Engineer: What surface does this antibody Fv cover? Its target is a tetratricopeptide repeat protein from Cyanophyceae, possibly a single domain of it.

Target sequence: AIKINPNYSDAYYNWGNARSTLGDKKGAIEDYSQAIKINPNYSDAYYNWGNARSTLGDKKGAIEDFQKAADLYKKQGKTADYTDAINRVKKLQ

Starting design: VH: EVQLQQSGAELVRPGALVKLSCKASGFTFTNYNMHWVKQRPEQGLELIGWIRPNFGFIIYDPKFQDKASITADTSSNTAYLQLSSLTSEDTAVYYCARERYAALDYWGQGTTLTVSS VL: DIKMTQSPSSMSASLGESVTITCKASRDVYSLLSWYQQKPWKSPKTLIYYASYLEDGVPSRFSGSGSGQDYSLTISSLESDDTATYYCLQSHTLILTFGSGTKLELK

Computed backbone of the complex, before any changes:
């Protein structure tokens, strides 16, 4: 396995949030995917990835992203975030 | 206009070291992942590794970890691929490519490296 | 760690026909899948990104589809200019993985 500085994943995540706020959802998807490559357990990156894909009309992809975020939130003990992610999945189904 | 201009063809002997270059223009070089891709004659495409110049973050495919060294010079907008301990297996065309929207959206013209005695 | 299985390895088809090339990933790549065309002695050219988005300047007879592990490139109304080798690329992992290529020739 490759060992990587986790600060790089936060940098990509933050840049994704900035691009999403500016309306560049395709760019945000790229940045969140980079964060996830570096840190596969980055639950918030999956969640915001789901938001971006939902906004672009990719319902199936968004469900997949929110479900992954939910699984990670549950493992991390983040019950409120878990519940929110599951509700996002239910609304898209 | 986006351009990736690669250095010229190289003919080298086994055991030598070579450094290939890829000069970028027409975009903000430091903000894109830059990839190096190997293609042996009549073979497919192989990812060697990539660099994010503004962070200096570098990733290698494990099979190239002891063969390749990727660097970038942000003052000249140039990415480099250094290959060491060359053998006939290193004879290939080497491409640099920019990543955008999780795809390699622009490619250099390629540099032919020939390793022969 | 993702393996890409691209099919077929080669094919022949007539002008005006439709062809479909497939790529199967060893696990979910979350639609981070792109398609490339490479003509002899030339650099690859991007056709499709994010599985189904057409790159600017690419003719609409090219289309991509799929999700999860299974992706397809369809070329409708084949033209002589479509003679090339086609590759898929997954970009879900730190090390991007190309499919093995599909050589398309016209009859």
């Amino acid at each position: 396995a490759i060992k990587i500085n986790p600060n790089y994943s936060d940098a990509y995540y933050n840049w994704g949030n900035a691009r999403s706020t500016l309306g560049d959802k395709k760019g945000a998807i790229e940045d969140y995917s980079q964060a996830i490559k570096i840190n596969p357990n980055y639950s918030d990156a999956y969640y915001n990835w789901g938001n971006a894909r939902s906004t672009l009309g990719d319902k199936k992809g968004a469900i997949e992203d929110f479900q992954k975020a939910a699984d990670l939130y549950k493992k991390q003990g983040k019950t409120a975030d878990y519940t929110d992610a599951i509700n996002r999945v239910k609304k898209l189904q | 206009e986006v351009q990736l201009q690669q250095s010229g063809a190289e003919l080298v002997r086994p055991g030598a070291l070579v450094k290939l270059s890829c000069k970028a223009s027409g975009f903000t070089f430091t903000n894109y992942n830059m990839h190096w891709v190997k293609q042996r004659p009549e073979q497919g495409l192989e990812l060697i590794g990539w660099i994010r110049p503004n962070f200096g973050f570098i990733i290698y495919d494990p099979k190239f970890q002891d063969k390749a060294s990727i660097t970038a010079d942000t003052s000249s907008n140039t990415a480099y691929l250094q290959l060491s301990s060359l053998t006939s297996e290193d004879t290939a065309v080497y491409y640099c490519a920019r990543e955008r929207y999780a795809a390699l959206d622009y490619w250099g013209q390629g540099t032919t490296l020939t390793v022969s005695s | 760690d993702i393996k890409m299985t691209q099919s077929p390895s080669s094919m022949s088809a007539s002008l005006g026909e439709s062809v479909t090339i497939t790529c199967k990933a060893s696990r979910d790549v979350y639609s981070l899948l792109s398609w490339y065309q490479q003509k002899p002695w030339k650099s690859p050219k991007t056709l499709i990104y994010y599985a189904s988005y057409l790159e600017d300047g690419v003719p609409s007879r090219f289309s991509g589809s799929g999700s999860g592990q299974d992706y397809s490139l369809t070329i409708s109304s084949l033209e002589s200019d479509d003679t090339a080798t086609y590759y898929c690329l997954q970009s879900h992992t730190l090390i991007l993985t190309f499919g093995s290529g599909t050589k398309l020739e016209l009859k």

Analyst: It covers a mostly helical face. The heavy chain meets an aromatic patch at target Tyr8, Tyr12 and Trp15, the light chain reaches target Trp49, and between them lie the target's charged Lys26, Glu30 and Lys37. Numbering is sequential along each chain. All structures and effects on binding are computed predictions, not measurements. Each round is compared with the reference, the best design so far.

Engineer: How does light-chain Tyr30Ser change affinity?

Analyst: It is predicted to raise it, and becomes the reference. In CDR-L1, tyrosine lies against target Tyr46, Trp49 and Glu64. Serine keeps only the Trp49 contact and the backbone hydrogen bond to target Arg53. The ring appears dispensable, though the contacts don't explain why removing it helps.

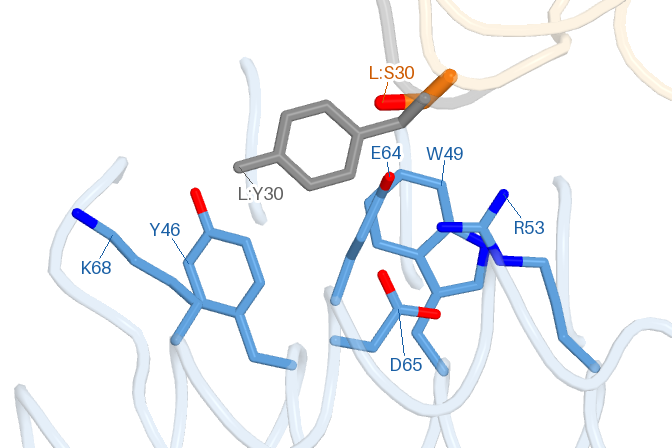
Light-chain Tyr30Ser, with the old side chain gray, the new one orange, and target residues including Tyr46, Trp49, Arg53 and Glu64 blue. Each close-up shows one of several predicted models, with close polar atoms joined by dashes; the text goes by what most predictions agree on, which may be fewer bonds.

Engineer: Imagine the reference with only heavy-chain Asn54Gln. How would affinity compare?

Analyst: Predicted affinity is comparable, so the reference stays. This CDR-H2 asparagine has no lasting target contact. The longer glutamine just grazes target Trp15, apparently too lightly to matter.

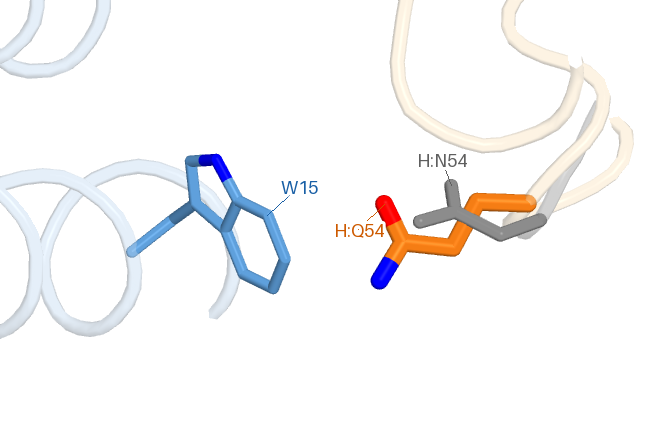
Heavy-chain Asn54Gln beside target Trp15.

Engineer: Which way does binding move with light-chain Tyr53Phe?

Analyst: Neither way appreciably, by prediction, and the swap is dropped. Both rings rest against target Lys26 from CDR-L2, suggesting that the hydroxyl adds little.

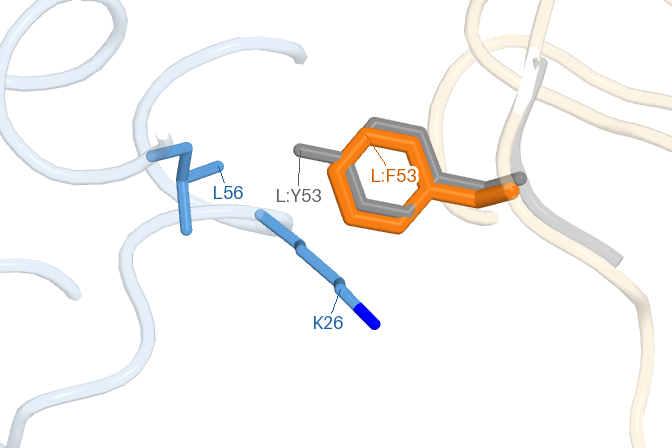
Light-chain Tyr53Phe with target Lys26 and Leu56.

Engineer: What do light-chain Leu32Thr and Ser91Glu together do to affinity?

Analyst: They are predicted to lower it sharply, and neither is kept. In the reference, the leucine touches target Trp49 and the serine's backbone hydrogen-bonds to target Lys37. The variant has no reliable modelled placement. Threonine offers less hydrophobic surface and glutamate adds bulk and charge, but their effects can't be separated.

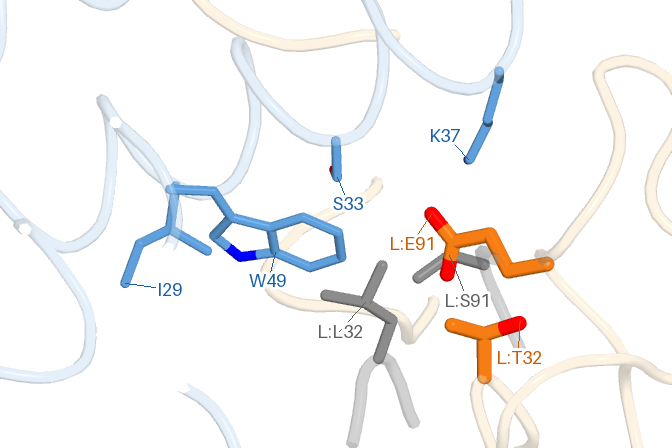
Light-chain Leu32Thr and Ser91Glu with target Ile29, Ser33, Lys37 and Trp49.

Engineer: Suppose heavy-chain Glu99Leu comes with light-chain Tyr50Phe. How does that compare?

Analyst: Expected affinity is far lower, so both are discarded. The CDR-H3 glutamate sits near the like charge of target Glu30. The tyrosine hydrogen-bonds to the backbone of target Lys26 and Glu30 while leaning on Lys26 and Ile29. The pair removes a possible repulsion but also that bonding hydroxyl. The variant's pose is uncertain, and neither swap can be blamed alone.

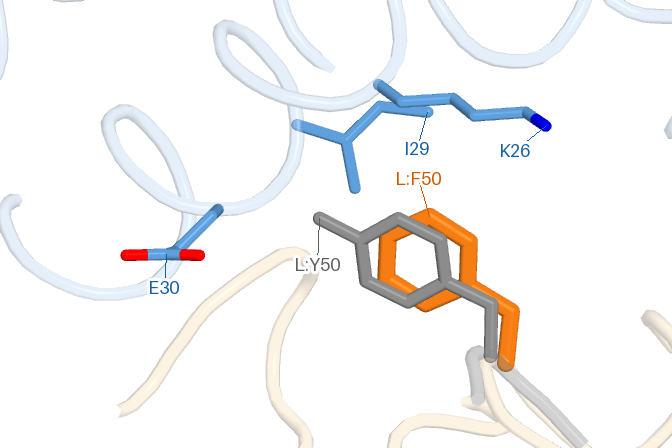
Light-chain Tyr50Phe with target Lys26, Ile29 and Glu30.

Engineer: In which direction does light-chain Ser91Arg take binding?

Analyst: Steeply downward in the prediction, so serine stays. Its CDR-L3 backbone bonds to target Lys37, whereas the arginine variant finds no dependable pose. A long positive side chain may crowd the site and repel that lysine. Glutamate here also belongs to a losing variant, so limited room is a plausible common cause.

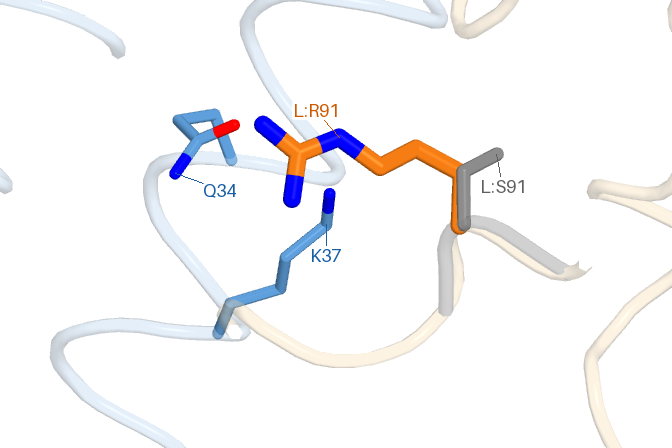
Light-chain Ser91Arg laid onto the earlier design's pose, with target Gln34 and Lys37.

Engineer: How does light-chain Leu94Ser affect affinity?

Analyst: It is predicted to lower it, so leucine remains. Leucine lies against target Lys37, which serine hardly reaches. Some heavy-chain hydrogen bonds appear elsewhere, but heavy-chain Trp50 loses its contact with target Gln34, and heavy-chain Ala102 its backbone bond to target Glu30. Nonpolar bulk beside the lysine's hydrocarbon stem seems useful.

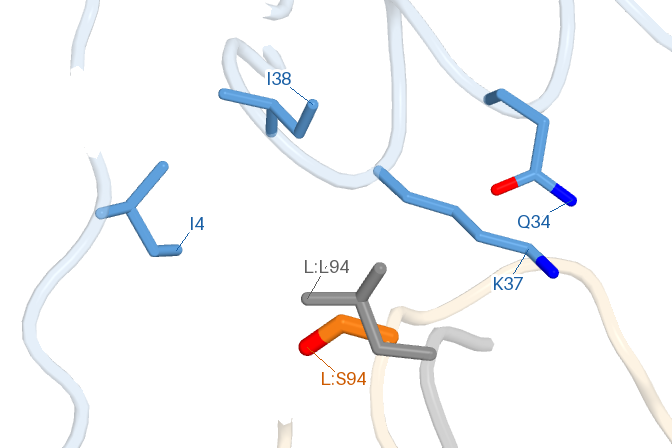
Light-chain Leu94Ser with target Ile4, Gln34, Lys37 and Ile38.

Engineer: Picture heavy-chain Asn33Gln and Asn54Gln together. Where would affinity stand?

Analyst: Higher, as modelled, and the pair becomes the reference. In CDR-H1, heavy-chain Gln33 keeps the hydrogen bond to target Tyr12 and also presses against it. Heavy-chain Gln54 settles onto target Trp15, and heavy-chain Phe57 gains contact with target Tyr12. The extra methylenes may help the amides reach this aromatic patch. Since Asn54Gln alone changes little, the gain seems to need Asn33Gln, by itself or in partnership.

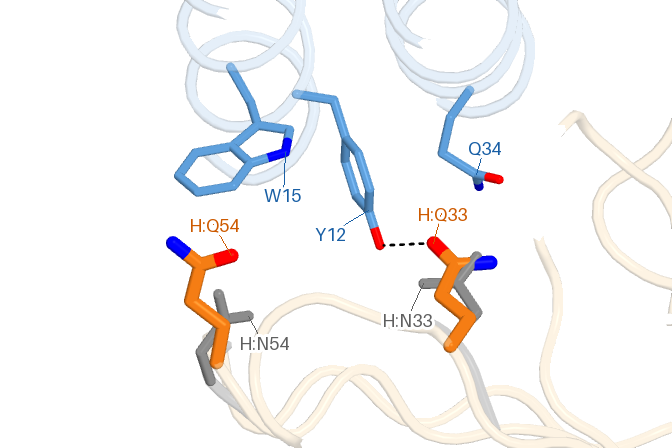
Heavy-chain Asn33Gln and Asn54Gln with target Tyr12, Trp15 and Gln34.

Engineer: Does heavy-chain Gln54Phe shift binding either way?

Analyst: No real shift is predicted, so glutamine stays. Both side chains lie on target Trp15, and an aromatic partner brings no evident advantage.

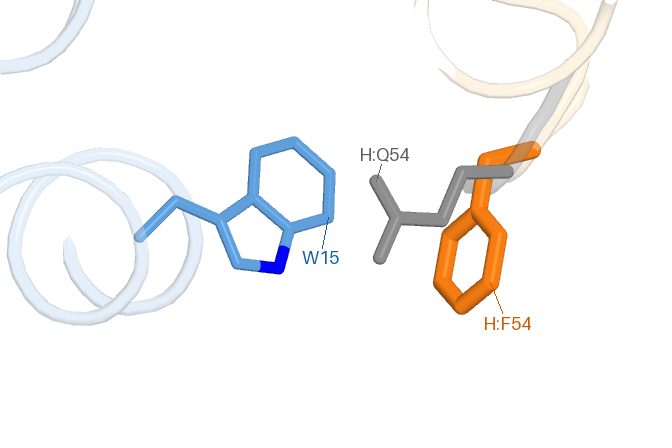
Heavy-chain Gln54Phe beside target Trp15.

Engineer: What happens to affinity with heavy-chain Glu99Thr?

Analyst: Predicted affinity falls a long way, and glutamate is retained. Threonine only brushes target Glu30, removing the apparent charge conflict. Yet heavy-chain Gln33 loses its packing against target Tyr12, and heavy-chain Tyr101 its hydrogen bond to target Asp24. The glutamate's own contact doesn't explain this result; it may help hold the surrounding loops in shape.

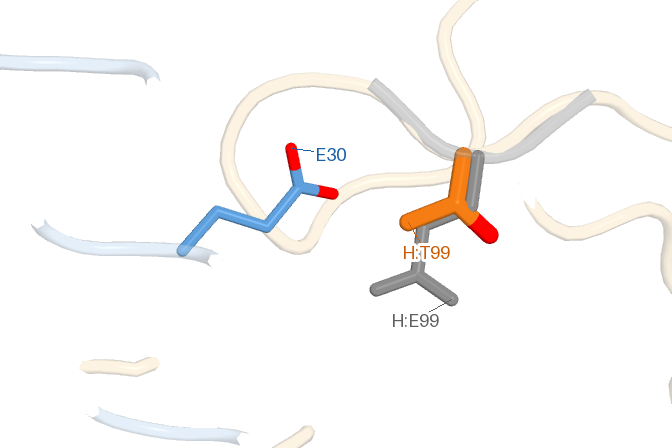
Heavy-chain Glu99Thr beside target Glu30.

Engineer: If the only difference is heavy-chain Phe57Leu, how does affinity compare?

Analyst: It is computed to be higher, making this the reference. Phenylalanine contacts target Tyr8, Tyr12 and Ile38, while leucine keeps just the tyrosines. A smaller, flexible hydrophobe may fit them more comfortably, although no new contact accounts for the gain.

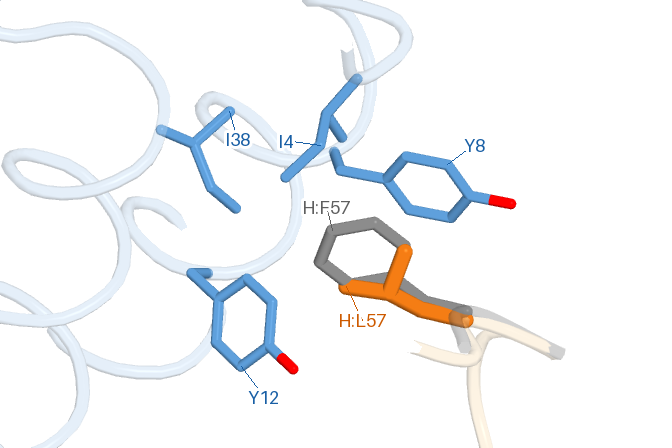
Heavy-chain Phe57Leu with target Ile4, Tyr8, Tyr12 and Ile38.

Engineer: Which way does light-chain Leu32Lys send binding?

Analyst: Far downward, by prediction, so leucine stays. Lysine trades packing against target Trp49 for a hydrogen bond to target Ser33. Contacts shift elsewhere too: heavy-chain Arg52 gains a salt bridge to target Asp31, while heavy-chain Tyr101 loses target Asp24 and Gly27. The new polar bonds probably cannot repay the lost hydrophobic contact and the cost of drawing a charge out of water.

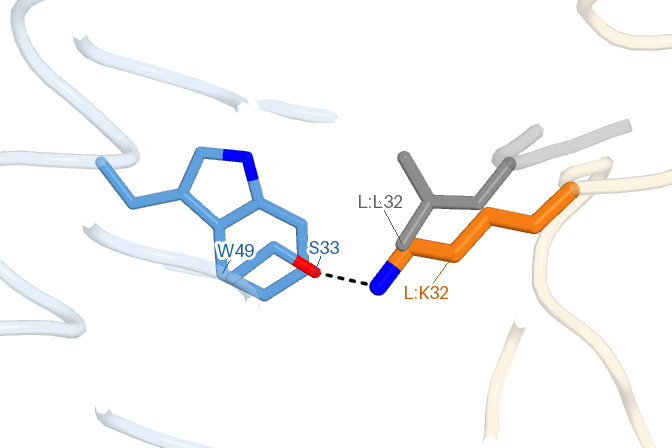
Light-chain Leu32Lys with target Ser33 and Trp49.

Engineer: How does heavy-chain Ala102His alter affinity?

Analyst: It is expected to lower it, and is set aside. Alanine bonds to target Glu30 through its own backbone. Histidine instead touches that glutamate and hydrogen-bonds to its backbone and to target Ser33. The original bond, with a small side chain, may suit this spot better than the added contacts do.

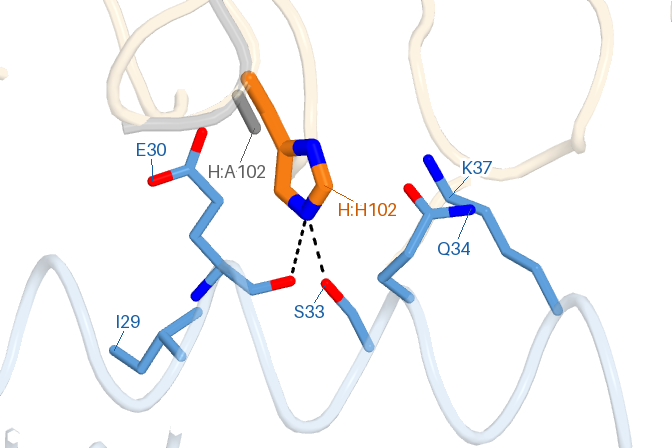
Heavy-chain Ala102His among target residues including Glu30 and Ser33.

Engineer: Imagine changing just light-chain Tyr50Ile. How would that version compare?

Analyst: Its predicted affinity is much lower, so tyrosine remains. Isoleucine makes no persistent target contact, giving up the bonds to the backbone of target Lys26 and Glu30 and the packing against Lys26 and Ile29. Heavy-chain Ala102 also loses its bond to target Glu30. Hydrophobicity apparently cannot replace the tyrosine's reach and hydroxyl.

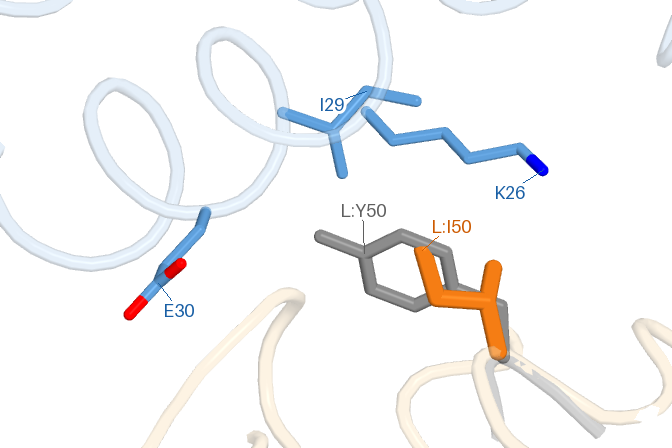
Light-chain Tyr50Ile with target Lys26, Ile29 and Glu30.

Engineer: For heavy-chain Phe55Tyr plus light-chain Leu94Trp, which way does binding go?

Analyst: Strongly downward in the model, and neither is adopted. Tyrosine keeps the phenylalanine's contacts with target Tyr8, Ala11 and Tyr12, adding a backbone bond to Tyr8. Tryptophan keeps the leucine's contacts with target Ile2, Ile4 and Lys37, adding Ile38. However, heavy-chain Gln33, Trp50 and Gln54 lose their packing against target Tyr12, Gln34 and Trp15, respectively. Added bulk may displace them, but this round cannot say which swap is responsible.

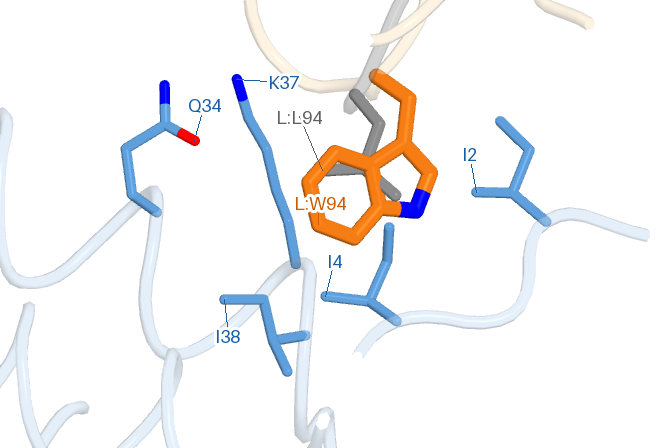
Light-chain Leu94Trp with target Ile2, Ile4, Gln34, Lys37 and Ile38.

Engineer: What does heavy-chain Leu57Lys do to affinity?

Analyst: It is predicted to cut it sharply, so leucine stays. Lysine keeps target Tyr8 but loses Tyr12. Heavy-chain Arg52 also stops packing against that tyrosine, and heavy-chain Ile59 leaves target Ile2 and Ile4. Phenylalanine and leucine both serve better here, suggesting that this patch prefers an uncharged hydrophobe.

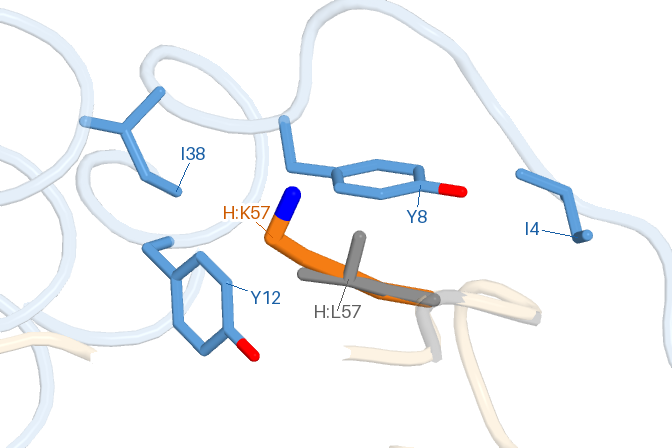
Heavy-chain Leu57Lys with target Ile4, Tyr8, Tyr12 and Ile38.

Engineer: Suppose heavy-chain Phe55Tyr comes alone. How does affinity compare?

Analyst: It is roughly unchanged in the prediction, and the reference stands. Either ring covers target Tyr8, Ala11 and Tyr12, so the hydroxyl seems tolerated. That points to light-chain Leu94Trp, alone or in combination, as the source of the earlier pair's loss.

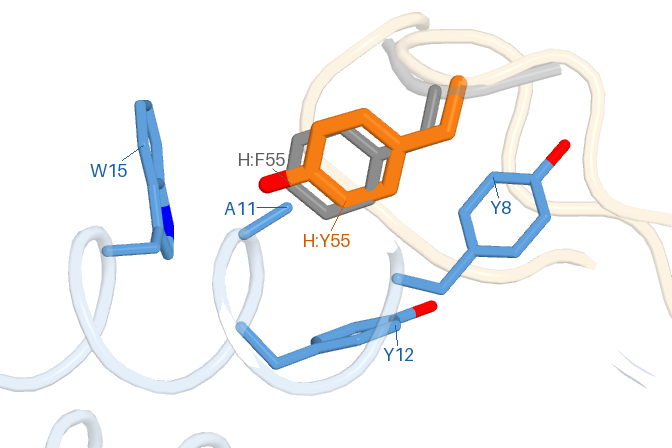
Heavy-chain Phe55Tyr with target Tyr8, Ala11, Tyr12 and Trp15.

Engineer: Which design is best overall?

Analyst: The one carrying light-chain Tyr30Ser and heavy-chain Asn33Gln, Asn54Gln and Phe57Leu. It is predicted to bind far better than the start, with a confidently modelled interface.

Final design: VH: EVQLQQSGAELVRPGALVKLSCKASGFTFTNYQMHWVKQRPEQGLELIGWIRPQFGLIIYDPKFQDKASITADTSSNTAYLQLSSLTSEDTAVYYCARERYAALDYWGQGTTLTVSS VL: DIKMTQSPSSMSASLGESVTITCKASRDVSSLLSWYQQKPWKSPKTLIYYASYLEDGVPSRFSGSGSGQDYSLTISSLESDDTATYYCLQSHTLILTFGSGTKLELK

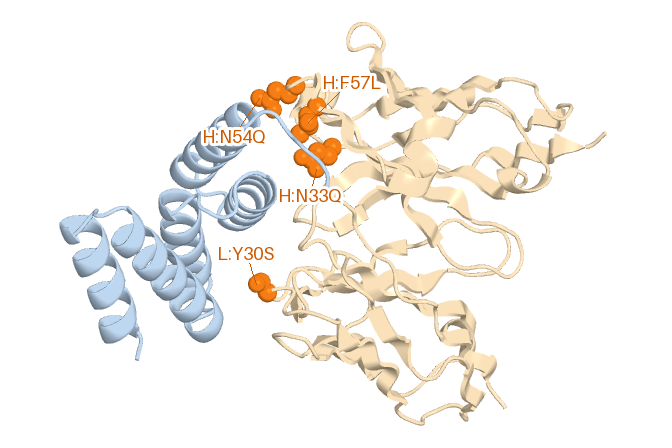
The whole final complex, with the target pale blue, the binder pale orange and side chains that differ from the start as orange spheres.

Engineer: So what does this target want from a binder?

Analyst: Over target Tyr8, Tyr12 and Trp15, the predictions favor heavy-chain Gln33 and Leu57, with glutamine or phenylalanine at heavy-chain 54 and phenylalanine or tyrosine at heavy-chain 55. Around target Lys26 and Glu30, they favor the hydrogen-bonding light-chain Tyr50, the small heavy-chain Ala102, and heavy-chain Glu99 despite its charge. Target Trp49 is best met by small light-chain Ser30 and hydrophobic Leu32, and target Lys37 by light-chain Ser91 and Leu94.

The predictions argue against lysine at light-chain 32 or heavy-chain 57, long charged side chains at light-chain 91, and serine or probably tryptophan at light-chain 94. They favor preserving the existing packing and backbone bonds over adding contacts that disturb them.